Biochemist: A tryptophan just short of the C terminus stands out at this site on the target, a TIGR02450 family Trp-rich protein from Alteromonadales.

The target is: MTQKNVVNPKHLLHSKWTAQQVVKKQKHFIVVELIVDDDNVVQACDIEAVINQQRQRIDWRLLKDKTVWLPGWK

The starting antibody Fv, numbered sequentially along each chain, is: VH: QVQLVQSGAEVKKPGASVKVSCKASGYTFKNYYMSWVRQAPGQGLEWMGWILPYYGTTSYNQKLQGRVTMTTDTSTSTAYMELRSLRSDDTAVYYCARLRYYLLGLLDYWGQGTLVTVSS VL: DIVMTQSPDSLAVSLGERATINCKSSQSLLEKPLEINLLTWYQQKPGQPPKLLIYWASRRYSGVPDRFSGSGSGTDFTLTISSLQAEDVAVYYCQSGKDDILTFGQGTKLEIK

This is the structural model for those sequences.
């Protein structure tokens, strides 16, 4: 079994995520911005915690880690 | 600052079409849904649909399905709403409004409105 | 299809007094995983576009005065103006965000008595 979520950067914007470990009551997230390079390749994204609207920028590939992220709001 | 500026008022005859524009500034245009909402004189608000410019995906109010098309031009940060086969009861002020969160349903910035009058 | 019903259709309230506007939806607006009610309130003054007041039933939008508050859950929601001011004369709308569509109530006209 892989430890990876299937993540397609072409469908990343507004994707929904649930943190496996809840920190600061932040459990549910949505991708609200894509950060692309000069070749229009996605490098990072901003995720926003639904509860308090705090944003953080992450390497989008971190969403592939099933031990940290579940796809969807669960 | 976020600003939505719409095209000017229009007078149309029944059976014609109208295309209203909404030019956005002050945010990353392609990342936010744009909704269109209309209001007939003295009446309430009616949601017409939304478009996400990044993917070009749309959803329309079922009552308008087949008569409305929403498009965008991301190079000019402009959204468009076209309503076809106009009738007199399409007379309304048409608003564009930005959807702050997908699926979470709040319109945080509104255009100034465009009066479309349909009369024979 | 979801139906949003406001009551009353209009009301008149004296300056400084409490105004209460009710909104009922035909279906629950509670988004279970998030525990958020997808209910929004707007204010529309004559000749102006609507303005966002309250979202997710009870959260006040930035710049909205403290006298505006929202409450309720599920199908029954309330907008309260604790001390009416002259500038609060407007039509107020509730709106559902359920099922990725936006549905407005019919509006409530608020006047000074």
């Amino acid at each position: 079994m892989t430890q990876k979520n299937v993540v397609n950067p072409k469908h990343l914007l507004h994707s929904k995520w649930t943190a496996q470990q809840v920190v600061k009551k932040q459990k549910h997230f949505i991708v609200v911005e894509l950060i692309v390079d000069d070749d229009n390749v996605v490098q990072a994204c901003d995720i926003e915690a639904v509860i308090n609207q705090q944003r953080q920028r992450i390497d989008w590939r971190l969403l592939k880690d099933k031990t940290v992220w579940l796809p969807g709001w669960k | 600052q976020v600003q939505l500026v719409q095209s000017g008022a229009e007078v149309k005859k029944p059976g014609a079409s109208v295309k209203v524009s909404c030019k956005a500034s002050g945010y990353t245009f392609k990342n936010y849904y744009m909704s269109w909402v209309r209001q007939a004189p003295g009446q309430g608000l009616e949601w017409m649909g939304w478009i996400l410019p990044y993917y070009g995906t749309t959803s329309y109010n079922q009552k308008l399905q087949g008569r409305v098309t929403m498009t965008t031009d991301t190079s000019t940060s402009t959204a468009y709403m076209e309503l076809r086969s106009l009738r007199s009861d399409d007379t309304a002020v048409y608003y564009c409004a930005r959807l702050r969160y997908y699926l979470l349903g709040l319109l945080d910035y509104w255009g100034q409105g465009t009066l479309v009058t349909v009369s024979s | 299809d979801i139906v949003m019903t406001q009551s009353p259709d209009s009301l008149a309230v004296s300056l400084g007094e409490r105004a209460t506007i009710n909104c009922k939806s035909s279906q629950s607006l509670l988004e279970k995983p998030l525990e958020i009610n997808l209910l929004t309130w707007y204010q529309q003054k004559p000749g102006q576009p609507p303005k966002l007041l309250i979202y997710w039933a009870s959260r006040r939008y930035s710049g909205v005065p403290d006298r505006f508050s929202g409450s309720g859950s599920g199908t029954d929601f309330t907008l309260t103006i604790s001390s009416l001011q002259a500038e609060d004369v407007a039509v107020y709308y509730c709106q559902s965000g359920k099922d990725d569509i936006l549905t407005f109530g019919q509006g409530t006209k608020l006047e000074i008595k």

Structural biologist: That is the target's Trp73. Every structure and binding effect we discuss is computed, not measured. Each trial is compared with the parent, the best design so far.

Biochemist: Light-chain Leu34, in CDR-L1, packs against the target's His28, Val50 and Trp73. Is binding lost with Leu34Phe?

Structural biologist: Yes, predicted binding declines sharply. No reliable pose emerges, perhaps because the ring is too bulky.

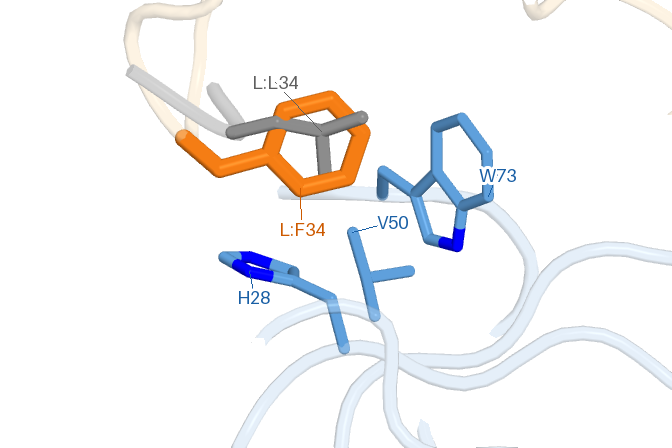
Light-chain Leu34Phe beside target His28, Val50 and Trp73, with the old side chain gray, the new one orange and target residues blue. These views use one predicted model apiece and draw its polar contacts as dashes; the discussion ignores those that don't recur across predictions.

Biochemist: Light-chain framework Tyr55 hydrogen-bonds to target Gln53. Would you expect Tyr55Phe to destabilise the complex?

Structural biologist: No, predicted stability stays about the same. Phenylalanine makes no lasting contact, so that bond seems dispensable.

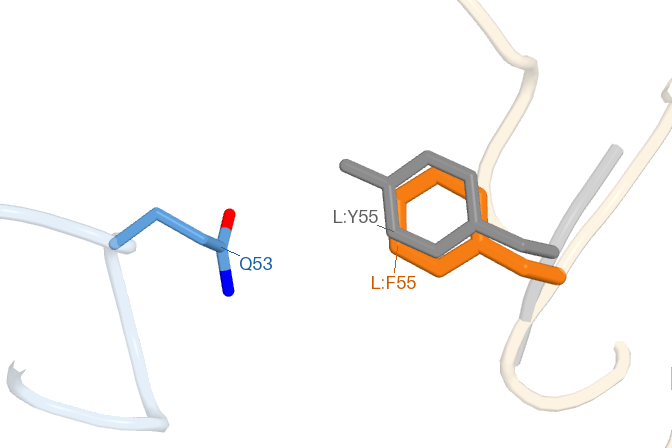
Light-chain Tyr55Phe beside target Gln53.

Biochemist: Light-chain Glu31, in CDR-L1, has no steady target contact. Does Glu31Asp strengthen the hold?

Structural biologist: No, modelled binding stays roughly where it was. Aspartate also stays clear. Some contacts elsewhere vanish, including heavy-chain Arg100's salt bridge to target Glu48, apparently at little cost.

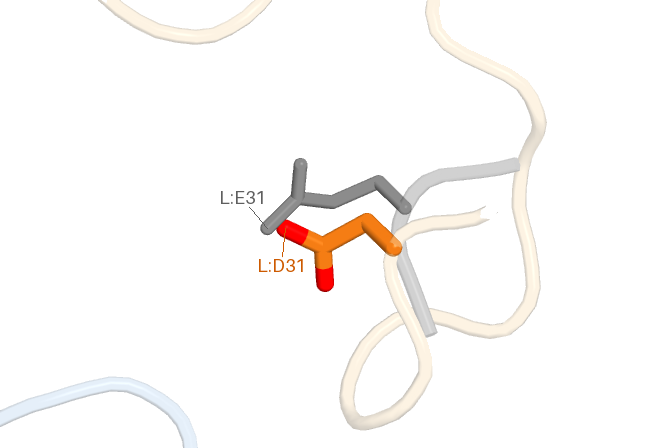
Light-chain Glu31Asp, with no target residue close enough to draw.

Biochemist: Heavy-chain Asn31, in CDR-H1, rests on target Leu13 and makes a backbone hydrogen bond to His14. Is binding lost with Asn31Ser?

Structural biologist: No, a gain is predicted, and this becomes the parent. Serine gives up Leu13, keeps the His14 bond and hydrogen-bonds to target Glu33, which heavy-chain Thr28 now packs against. A small hydroxyl probably suits that carboxylate.

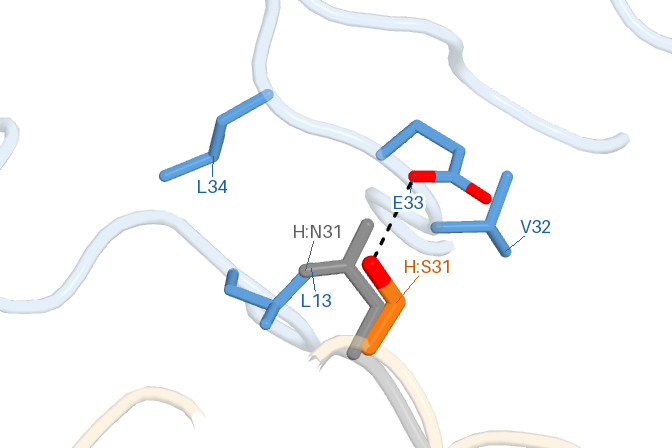
Heavy-chain Asn31Ser beside target Leu13, Val32, Glu33 and Leu34.

Biochemist: In this parent, light-chain Pro33 in CDR-L1 lies against target Trp73 and Lys74, with a backbone hydrogen bond to His28. Would Pro33Gln destabilise the complex?

Structural biologist: No, computed stability barely changes. Glutamine loses the bond but keeps the packing, which may be what matters.

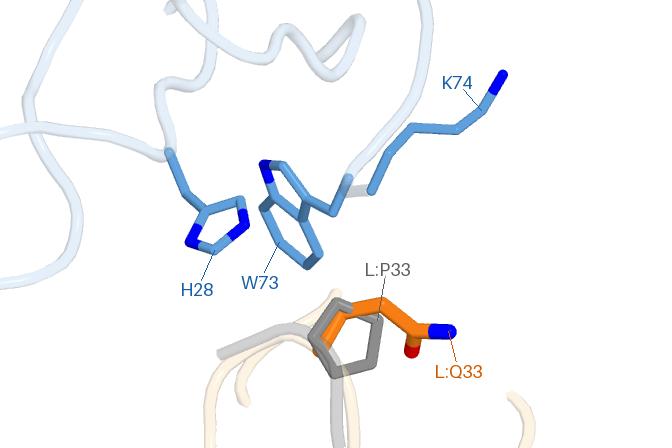
Light-chain Pro33Gln beside target His28, Trp73 and Lys74.

Biochemist: Heavy-chain Tyr101, in CDR-H3, now packs on target Val32 and Glu48. Does Tyr101Trp strengthen the hold?

Structural biologist: No, predicted binding gets weaker. Tryptophan lies instead against target His14 and Ile30, bonding to the His14 backbone. The larger ring may fit less comfortably, though its contacts don't show why.

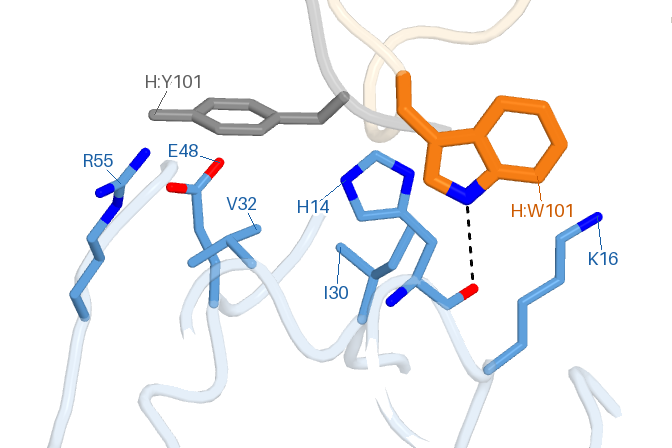
Heavy-chain Tyr101Trp beside target His14, Ile30, Val32 and Glu48.

Biochemist: Heavy-chain Leu52, in CDR-H2, sits against target Leu13 and His14. Is binding lost with Leu52Tyr?

Structural biologist: Yes, predicted binding falls steeply, and the complex cannot be placed confidently. Tyrosine probably crowds a snug spot.

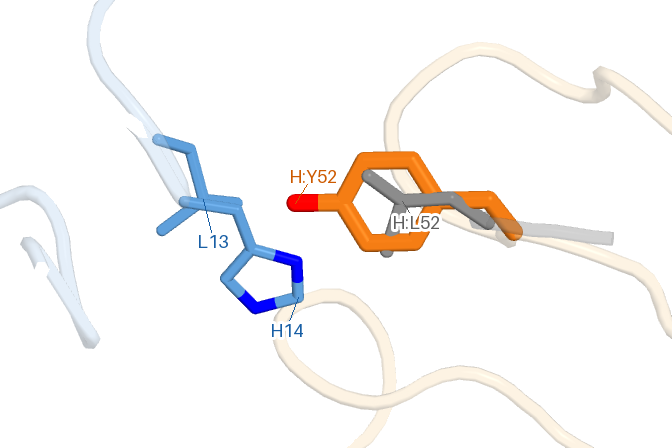
Heavy-chain Leu52Tyr beside target Leu13 and His14.

Biochemist: Back to light-chain Leu34, against target His28, Val50 and Trp73. Would you expect Leu34Asp to destabilise the complex?

Structural biologist: Yes, it is likely much less stable, with no dependable pose. Burying a charge against that largely nonpolar patch would be costly.

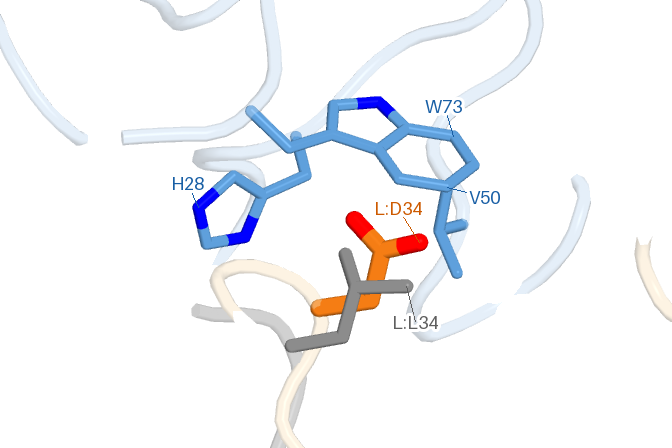
Light-chain Leu34Asp, laid onto the parent's pose, beside target His28, Val50 and Trp73.

Biochemist: Does light-chain Leu34Trp, facing that same patch, strengthen the hold?

Structural biologist: No, predicted binding gets far weaker, again without a trustworthy pose. As with phenylalanine, bulk is the likely trouble.

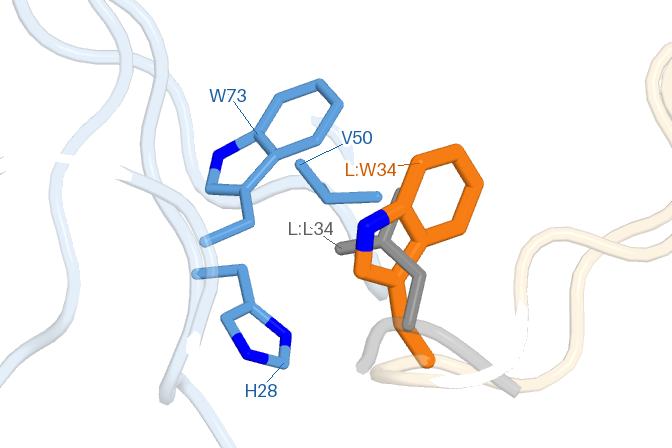
Light-chain Leu34Trp beside target His28, Val50 and Trp73.

Biochemist: Is binding lost with light-chain Leu34Val there?

Structural biologist: No, it's roughly preserved in the model. Valine keeps target His28 and Trp73 but misses Val50, and heavy-chain Tyr101 leaves target Glu48. The patch seems to accept compact aliphatic side chains. Leucine stays in the parent.

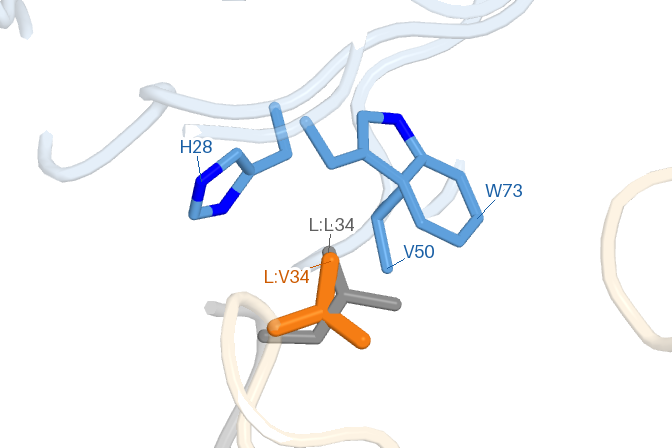
Light-chain Leu34Val beside target His28, Val50 and Trp73.

Biochemist: Heavy-chain Tyr102, in CDR-H3, packs on target His14. Would you expect Tyr102Asp to destabilise the complex?

Structural biologist: No, it is likely stabilised by a large margin, and this becomes the parent. Aspartate sits against target Glu48, and those like charges hardly explain a gain. But the loop's contacts shift: heavy-chain Tyr101 trades Glu48 for target His14 and Lys16, and heavy-chain Leu103 meets target Gln53. That repacking may be the benefit.

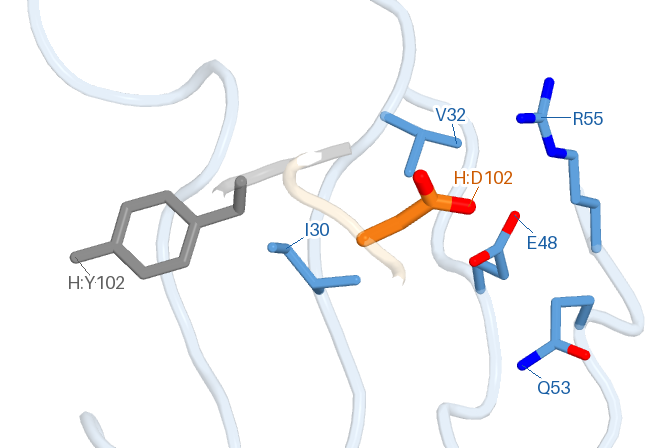
Heavy-chain Tyr102Asp, with the earlier binder laid onto the variant's pose, beside target Glu48, Gln53 and Arg55.

Biochemist: With heavy-chain Asp102 against target Glu48, does Asp102Gln strengthen the hold?

Structural biologist: No, computed binding gets much weaker. Glutamine finds no steady contact, although heavy-chain Arg100 regains its salt bridge to Glu48. Aspartate's shortness or its charge may matter.

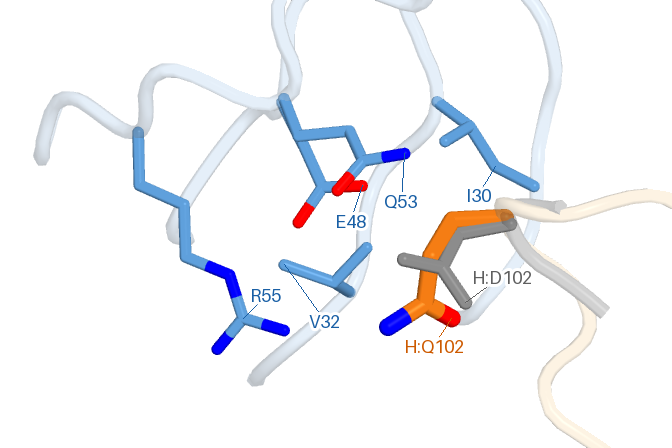
Heavy-chain Asp102Gln beside target Glu48, Gln53 and Arg55.

Biochemist: Heavy-chain Tyr32, in CDR-H1, hydrogen-bonds to target Arg55. Is binding lost with Tyr32Val?

Structural biologist: No, it's predicted to be about the same. Valine makes no stable contact, but heavy-chain Arg100 no longer crowds Arg55 with its positive charge. Either the bond matters little or the effects cancel.

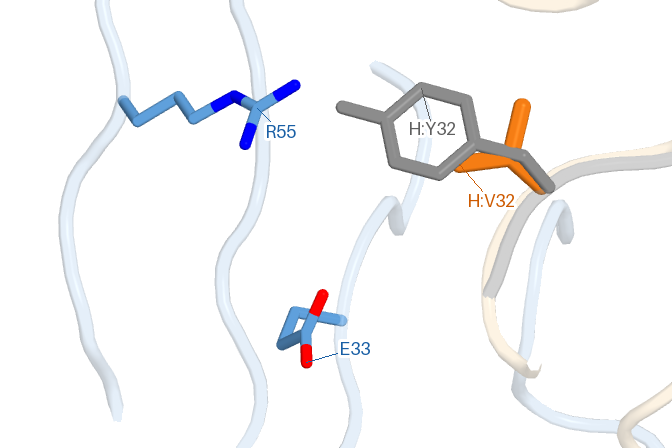
Heavy-chain Tyr32Val beside target Glu33 and Arg55.

Biochemist: Heavy-chain Tyr55, in CDR-H2, hydrogen-bonds to the backbone of target Lys10, Leu12 and Leu13, and packs on Lys10, His11 and Leu13. Would Tyr55Phe destabilise the complex?

Structural biologist: Yes, it is likely destabilised. Phenylalanine retains only the Leu13 packing. The hydroxyl probably anchors the ring in that target loop.

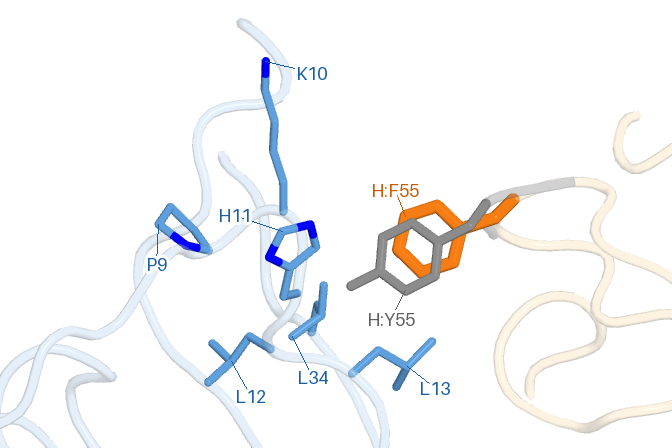
Heavy-chain Tyr55Phe beside target Lys10, His11, Leu12 and Leu13.

Biochemist: Returning to heavy-chain Asp102, next to target Glu48, does Asp102Asn strengthen the hold?

Structural biologist: No, predicted binding gets far weaker, even though asparagine hydrogen-bonds to Glu48 and packs against it and target Val32. Since the size is similar, I infer that the charge matters, perhaps by offsetting target Arg55 and heavy-chain Arg100. The contacts don't establish that.

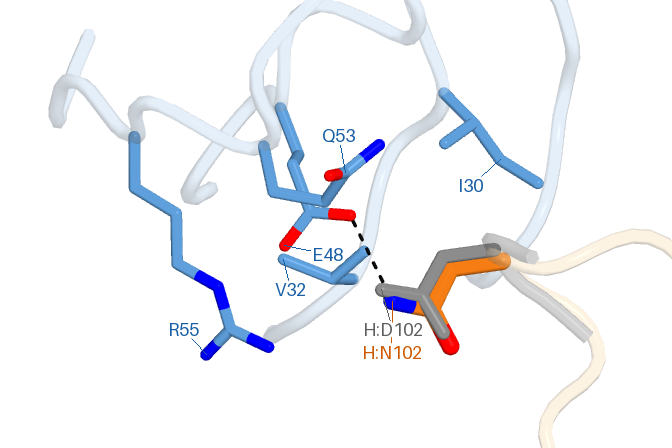
Heavy-chain Asp102Asn beside target Val32, Glu48 and Arg55.

Biochemist: Heavy-chain Arg100, in CDR-H3, sits near the like-charged target Arg55. Is binding lost with Arg100Asn?

Structural biologist: Yes, modelled binding drops heavily. Asparagine has no lasting contact. Heavy-chain Asp102 gains a salt bridge to Arg55, but heavy-chain Tyr101 loses target Lys16, and light-chain Arg59 loses its hydrogen bond to the target's Ile51 backbone. Arginine may hold the loop in position.

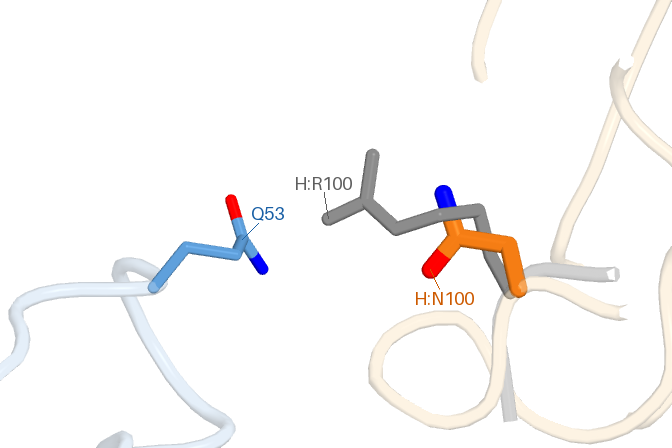
Heavy-chain Arg100Asn beside target Gln53.

Biochemist: Heavy-chain Tyr101 now covers target His14, Lys16 and Ile30. Would you expect Tyr101Ser to destabilise the complex?

Structural biologist: Yes, predicted stability falls greatly. Serine only grazes Ile30, so it probably leaves bare a surface the ring covers.

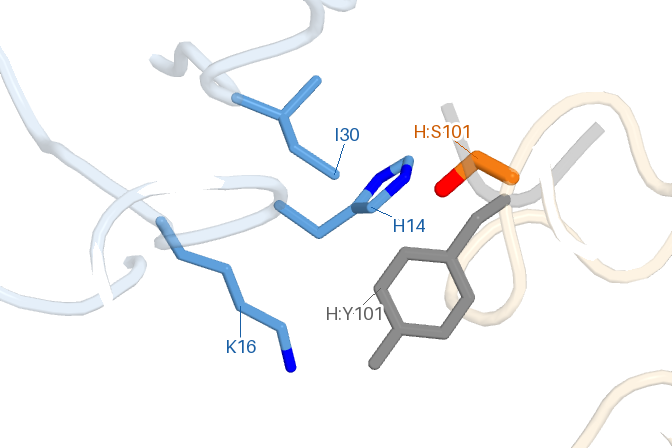
Heavy-chain Tyr101Ser beside target His14, Lys16 and Ile30.

Biochemist: Which design comes out best overall?

Structural biologist: The one carrying heavy-chain Asn31Ser and Tyr102Asp. It is predicted to bind far better than the start, with a confidently modelled interface.

Its sequence is: VH: QVQLVQSGAEVKKPGASVKVSCKASGYTFKSYYMSWVRQAPGQGLEWMGWILPYYGTTSYNQKLQGRVTMTTDTSTSTAYMELRSLRSDDTAVYYCARLRYDLLGLLDYWGQGTLVTVSS VL: DIVMTQSPDSLAVSLGERATINCKSSQSLLEKPLEINLLTWYQQKPGQPPKLLIYWASRRYSGVPDRFSGSGSGTDFTLTISSLQAEDVAVYYCQSGKDDILTFGQGTKLEIK

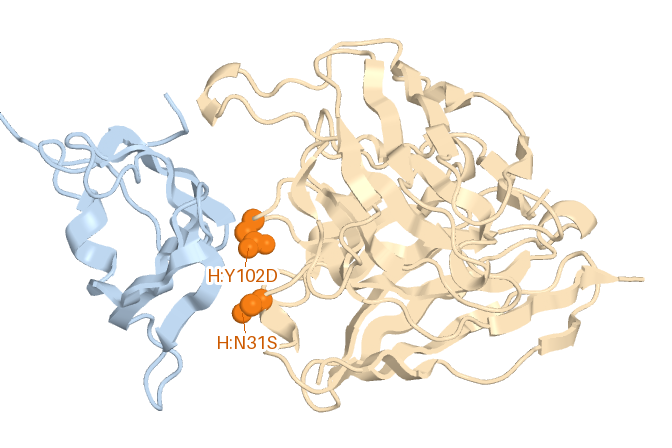
The whole final complex, with the target pale blue, the binder pale orange and side chains that differ from the start as orange spheres.

Biochemist: So what does this target want from a binder?

Structural biologist: On the heavy chain, the predictions favor Ser31 beside target Glu33, a compact Leu52 against Leu13 and His14, and Tyr55 with its hydroxyl on the backbone of the target's Lys10 loop. In CDR-H3 they favor Arg100, Tyr101 across target His14, Lys16 and Ile30, and a charged Asp102. At light-chain 34, they favor leucine or valine against target His28 and Trp73.

The substitutions tried at light-chain 31, 33 and 55 and heavy-chain 32 make little predicted difference. The predictions argue against aromatics or aspartate at light-chain 34, tyrosine at heavy-chain 52, and tryptophan or serine at heavy-chain 101. They also disfavor neutral amides at heavy-chain 100 and 102, even when those relieve an apparent charge repulsion.